Student: The target is a GNAT family N-acetyltransferase from Bacillales. Its site combines the N-terminal strand with nearby loops and helices.

The target sequence: MIRQFEVNDIDAVQQMNAAEGWDNLVVRHEQTLAAWLNSESYVFIEDEQVVGCARAITDGHVSLYLCELITHRNYRGRGIAKALIEHIHQLYPTTRMELLATNDSKGYYGKSFRPFYGFRRTFGE

The starting minibinder, 66 residues: NRRGPLEDAFLRRRVRRYLRQLLREKGGELSEEEIVERVLERFPKYAGDPRFRAEVEALLREVAAE

In silico complex, binder last:
């Protein structure tokens, strides 16, 4: 079901990153692996394969940022993303969980998250 | 040196959770040394610190006694 990410899961995670078009994460494999090993990282197992994954960063007390949440396209509509969100938040129930939604995902997150203002800046901008 | 990375309660909680998972899923298949190596692989930032290894070994014994 849900378990912590292990090093051997990285190829499955990268396949899902590639399917989402997140080519920068795929190309920078070592940085992506380091991020997953240094985060609160979880996988959803079904049929002996990784069919969902999530990575969050947190101080354990106040703030939790959900960095990636992906469900395998053949396993969508089964509550996997919701299960991963709930699993991670239950580990850190005092935190507020925040994320950056895409245009494609904002409808999904708007059902259970309050929207708020955010700003983003890339180094050198 | 008695103070290592697992003096940090947040890191210690994360390592303990991973140890519980390893014992539940692989406890009959892996030796204690192999479990410790899996922890070092999962938390590589601390793998080069011998205090971390010793603390993980001690924490593994605590978790195994639960």
């Amino acid at each position: 079901m849900i378990r912590q990410f292990e090093v051997n899961d990285i190829d499955a995670v990268q396949q899902m990153n590639a399917a989402e078009g997140w080519d920068n994460l795929v190309v920078r494999h070592e940085q992506t692996l380091a991020a997953w090993l240094n985060s609160e990282s979880y996988v959803f197992i079904e049929d002996e394969q990784v069919v969902g994954c999530a990575r969050a960063i947190t101080d354990g007390h106040v703030s939790l940022y959900l960095c990636e949440l992906i469900t395998h396209r053949n396993y969508r509509g089964r509550g996997i993303a919701k299960a991963l969100i709930e699993h991670i938040h239950q580990l850190y129930p005092t935190t507020r969980m925040e994320l950056l939604a895409t245009n494609d995902s904002k409808g999904y997150y708007g059902k259970s998250f309050r929207p708020f203002y955010g700003f983003r800046r890339t180094f050198g901008e | 040196n008695r103070r290592g990375p697992l003096e940090d309660a947040f890191l210690r909680r994360r390592v303990r959770r991973y140890l519980r998972q390893l014992l539940r899923e692989k406890g009959g298949e892996l030796s204690e040394e192999e479990i410790v190596e899996r922890v070092l692989e999962r938390f590589p930032k601390y793998a080069g610190d011998p205090r971390f290894r010793a603390e993980v070994e001690a924490l593994l014994r605590e978790v195994a006694a639960e």

How do they meet?

Tutor: Every structure and outcome here is a computed prediction about the interface, not a measurement. On binder helix 1, F10 rests against target T58, D59, G60 and Y92, R14 and R17 form salt bridges with target E40, and Y18 and Q21 lie against target Q4. From helix 2, R42 hydrogen-bonds to the target backbone at F5, L37 and S39.

Student: Each candidate mutates the parent, the best binder so far. What does R17->F + E41->Y + R42->F do?

Tutor: It is disfavored by the calculation. Phenylalanine can reproduce neither R17's salt bridge nor R42's hydrogen bonds, which may explain it, and E41 also changes beside target V7. The candidate has no reliable placement, so its own contacts are unknown.

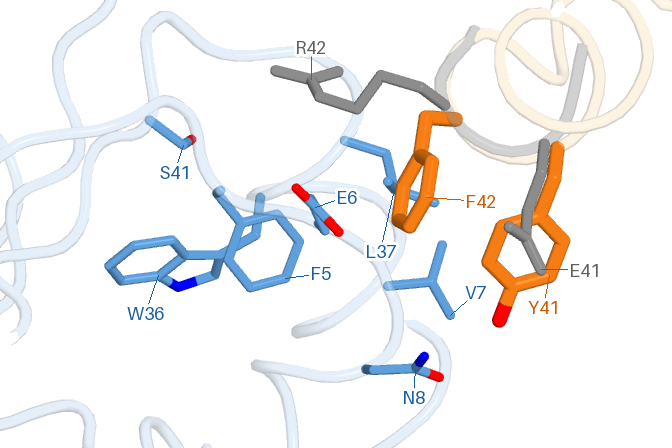
R42->F and E41->Y overlaid on the parent's pose near target F5, V7 and L37, with old side chains gray, new ones orange and target residues blue. Dashes in these pictures mark polar contacts in a single prediction; the discussion ignores those that don't recur across predictions.

Student: And Q21->S + E25->K + R42->V?

Tutor: It is predicted to bind more weakly. The parent's Q21 hydrogen-bonds to target E6 and the Q4 backbone. The new pose is uncertain, but serine may be too short for that, and valine lacks R42's side-chain donors.

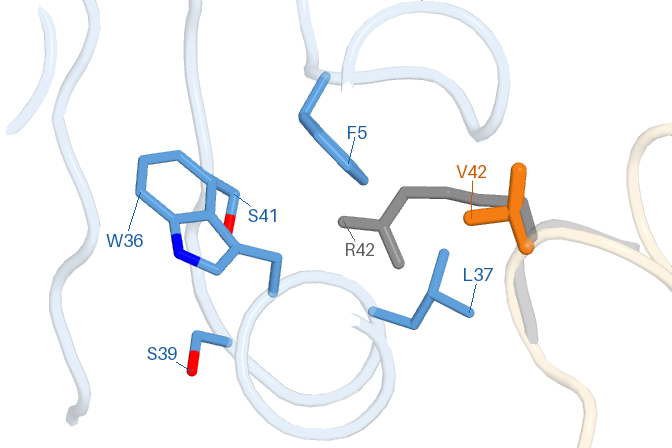
R42->V overlaid on the parent's pose, near target F5, L37 and S39.

Student: What about E25->G + R38->L?

Tutor: It comes out behind in the prediction. Binder E25 sits near the like-charged target E6, which binder R38 only grazes, so the old contacts do not explain the loss, and new ones are unresolved. Glycine may destabilize helix 1.

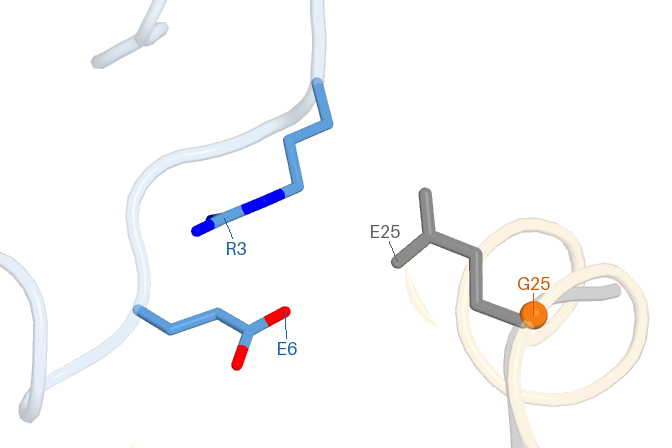
E25->G overlaid on the parent's pose, near target R3 and E6.

Student: How does R17->K + E41->V + R42->A fare?

Tutor: The modelled interaction gets weaker, with no dependable pose. Lysine keeps R17's charge but may not span target E40 and Y92 as arginine's broad tip does. Alanine cannot make R42's hydrogen bonds, so the cause may be shared.

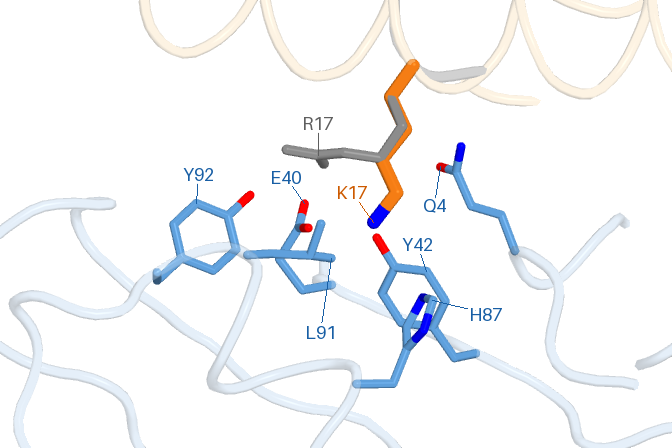
R17->K overlaid on the parent's pose, near target E40, L91 and Y92.

Student: And R14->P + Q21->M + R38->Y?

Tutor: The calculation disfavors it and leaves its position unclear. Proline removes the charge that pairs with target E40 and probably distorts helix 1, while methionine lacks Q21's hydrogen-bonding amide.

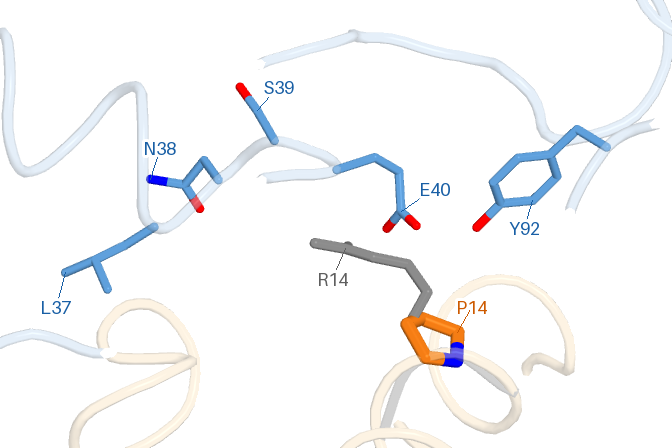
R14->P overlaid on the parent's pose, near target S39 and E40.

Student: What happens with Y18->F + L22->K + E29->R?

Tutor: It is predicted to bind more tightly and becomes the parent. L22 has no lasting target contact, whereas K22 lies against target E6 and forms a salt bridge. F18 keeps the packing against target Q4 and E6, and loop position 29 stays unengaged. The new charge pair plausibly outweighs the packing lost by binder R17 and E41, though it is not isolated.

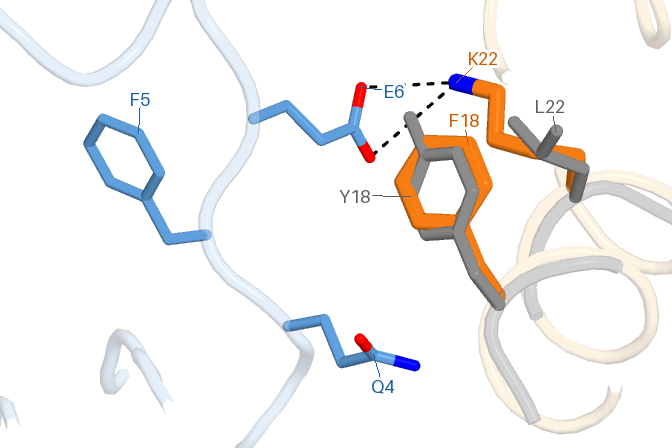
Y18->F and L22->K beside target Q4, F5 and E6.

Student: From there, R13->K + R17->L + E41->M?

Tutor: This falls behind in the prediction. In the parent, R13 leans on target Y92, while R17 pairs with target E40 and hydrogen-bonds to Y42 and Y92. Leucine cannot make those polar links, a likely cost, although the new arrangement is uncertain.

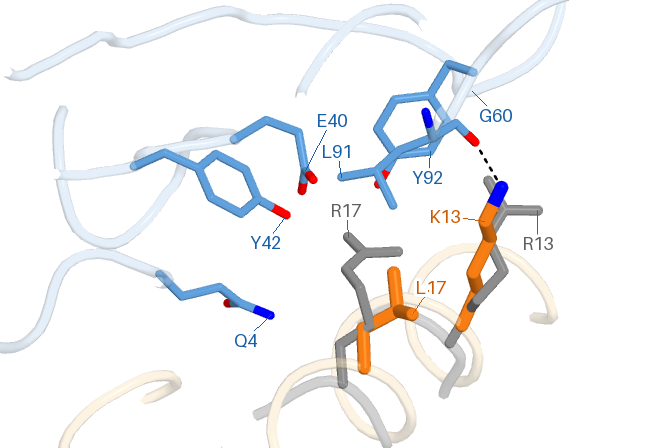
R17->L and R13->K near target E40, Y42 and Y92.

Student: And R14->Y + F18->L + Q21->T?

Tutor: The modelled interaction gets much weaker, and no trustworthy pose emerges. The mutations remove a positive charge at target E40, a ring against Q4 and E6, and an amide reaching that same pair. Any of these could matter.

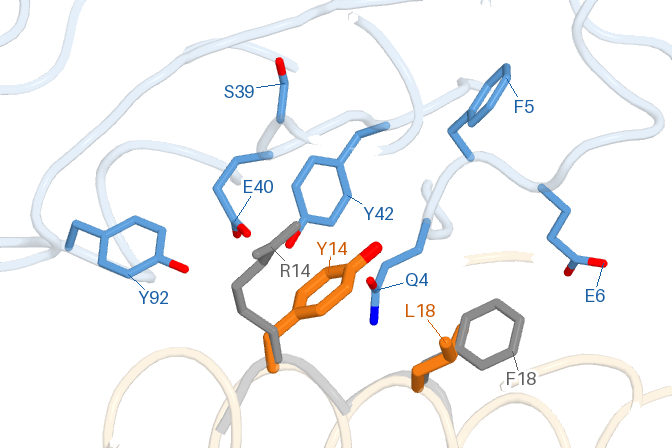
R14->Y and F18->L overlaid on the parent's pose, near target Q4, E6 and E40.

Student: What of R14->K + E25->N + R42->M?

Tutor: Predicted binding is weaker, with the new contacts unsettled. Methionine could cover target L37, but cannot donate R42's hydrogen bonds. Lysine may also struggle to hold both target E40 and the S39 backbone as R14 does.

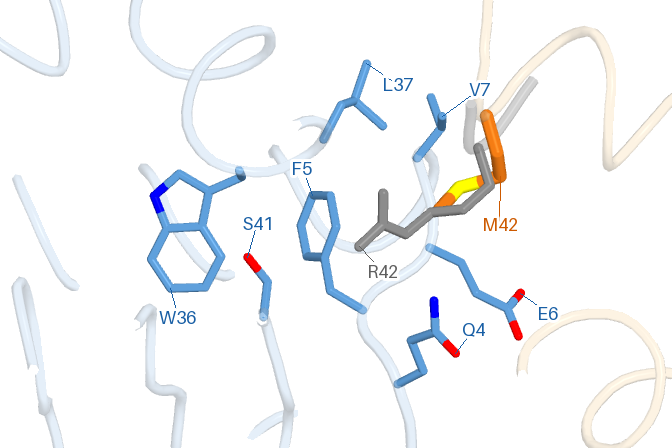
R42->M near target F5, W36 and L37.

Student: How about R13->L + R17->L + P44->I?

Tutor: It is strongly disfavored by the calculation, which cannot place it reliably. R17's polar links are again given up, and replacing P44, which rests on target L37, may reshape the binder's loop.

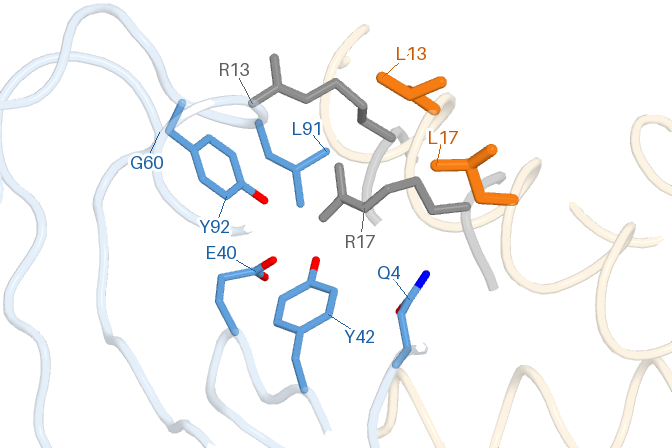
R17->L and R13->L near target E40, L91 and Y92.

Student: And Q21->S + E25->Q + R42->W?

Tutor: It comes out far behind in the prediction. Without a credible pose the reason is tentative: serine shortens Q21's reach toward target Q4, and bulky tryptophan seems unable to mimic R42's hold on the target backbone.

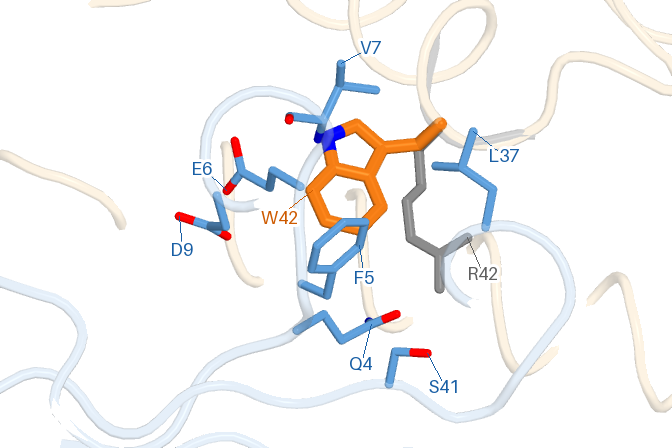
R42->W overlaid on the parent's pose, near target F5, V7 and L37.

Student: What does R13->M + R38->K do?

Tutor: The calculation favors it, and both mutations carry forward. M13 packs against target Y92 as arginine does, K38 now brushes target N8, and binder R17 regains packing against target Q4. Methionine may suit the aromatic surface better, but these modest changes do not settle the cause.

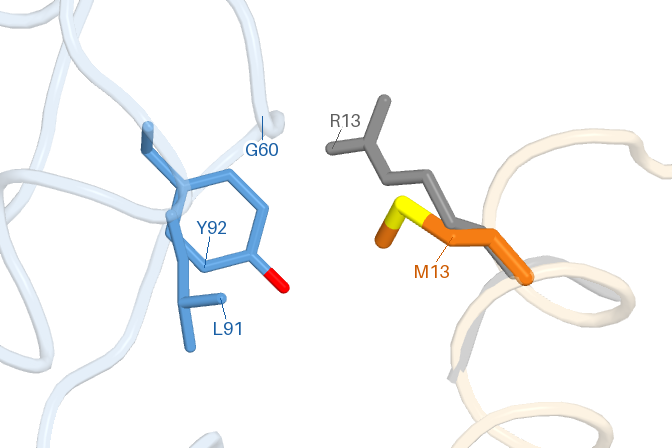
R13->M near target G60, L91 and Y92.

Student: And Q21->D + E25->T + K26->Y?

Tutor: It is predicted to bind much more tightly and becomes the parent. D21 keeps the hydrogen bond to the target Q4 backbone, loses the one to E6, and brings negative charge beside target R3. T25 removes a like charge near target E6, and Y26 packs against and hydrogen-bonds to that glutamate, where K26 has no lasting contact.

Binder K22 also gains a bond to the target Q4 backbone, despite nearing positive R3, while binder R17 trades its Q4 contacts for a bond to the target L91 backbone. Better charge matching probably helps, but no single mutation can take the credit. Earlier candidates replacing E25 all fall behind, so that relief does not guarantee a gain.

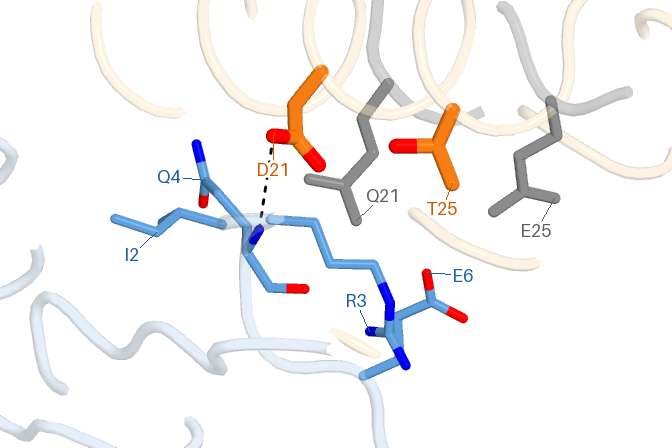
Q21->D and E25->T near target R3, Q4 and E6.

Student: What about M13->F + F18->Y + K22->L?

Tutor: The modelled interaction becomes far weaker, and its geometry is uncertain. Leucine cannot supply K22's salt bridge to target E6 or its bond to the Q4 backbone. The new ring near target Y92 and the hydroxyl at binder position 18 could also contribute.

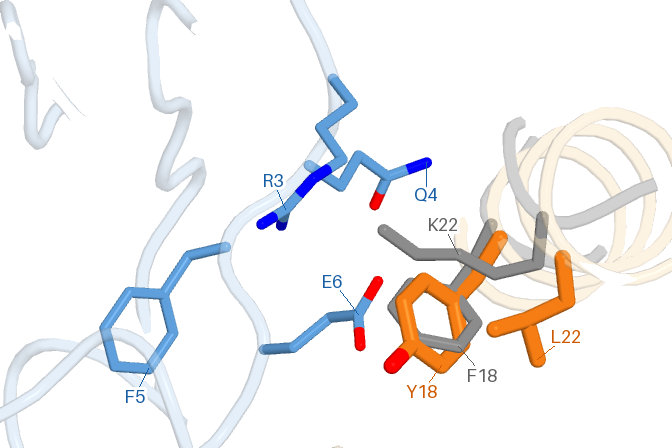
F18->Y and K22->L near target R3, Q4 and E6.

Student: And R14->K + K22->T + R24->Y?

Tutor: The calculation strongly disfavors it. K14 touches target E40 without R14's salt bridge or its bond to the S39 backbone. T22 loses K22's hold on target Q4 and E6, and Y24 loses R24's hydrogen bond to the target I2 backbone. Keeping the charge at position 14 apparently does not preserve arginine's contacts.

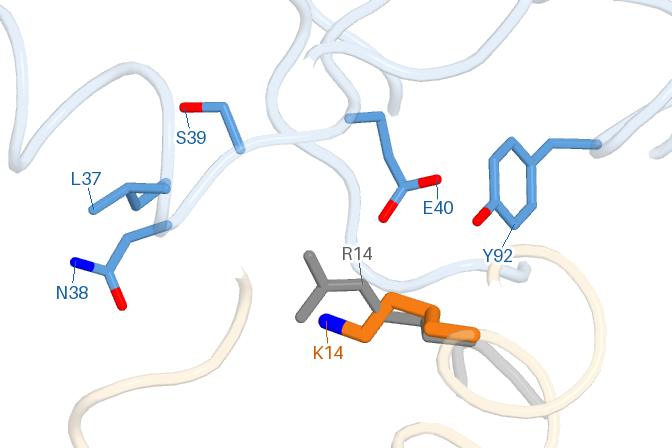
R14->K near target S39, E40 and Y92.

Student: How does F18->Y + K22->L fare?

Tutor: It is predicted to bind much more weakly, so this pair is costly even without M13->F. Y18 packs against target Q4 and now E6, but L22 only skims E6, with lysine's polar bonds gone. Binder D21 gains a hydrogen bond to target Q4, yet both it and binder K38 lose packing. Losing K22 is the likelier cause, though the two mutations are not separated.

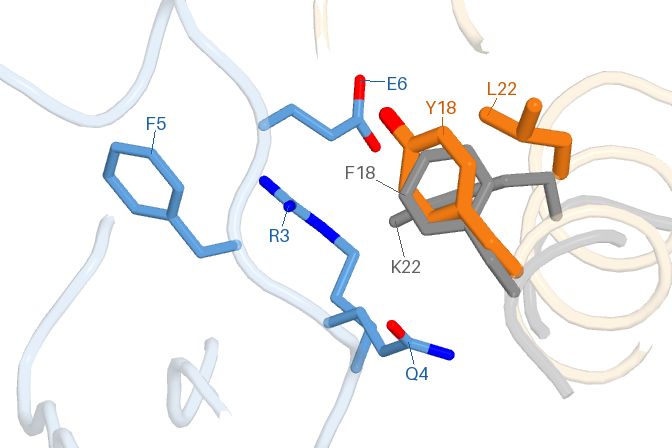
K22->L and F18->Y near target Q4, F5 and E6.

Student: Which design is best overall?

Tutor: The one carrying R13->M + Y18->F + Q21->D + L22->K + E25->T + K26->Y + E29->R + R38->K. It comes out far ahead of the start in the prediction, with a confidently modelled interface.

Its sequence: NRRGPLEDAFLRMRVRRFLRDKLRTYGGRLSEEEIVEKVLERFPKYAGDPRFRAEVEALLREVAAE

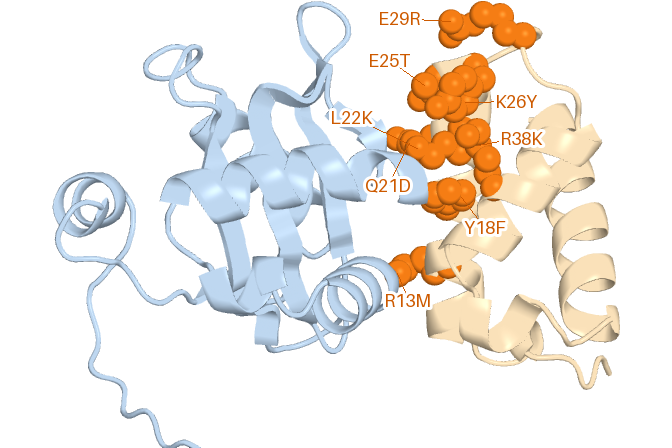
The final complex, with the target pale blue, the binder pale orange and side chains that differ from the start as orange spheres.

Student: So what does this target want from a binder?

Tutor: The predictions favor surrounding target E6 with positive charges and hydrogen-bond donors, here binder K22, K38 and Y26, with a neutral residue at 25. Along the target's first strand, they favor F18 against Q4, D21 beside R3, and R24 reaching the I2 backbone. Binder F10 and M13 provide nonpolar cover for target Y92, as P44 does for target L37.

They also favor keeping the binder's arginines: R14 for target E40, R17 for the L91 backbone, and R42 for the backbone of F5, L37 and S39. Every candidate replacing one of these, or K22, falls behind, although always alongside other mutations. The predictions therefore argue against short or nonpolar side chains there, against assuming lysine can stand in for arginine, and, more tentatively, against proline or glycine within this stretch of helix 1.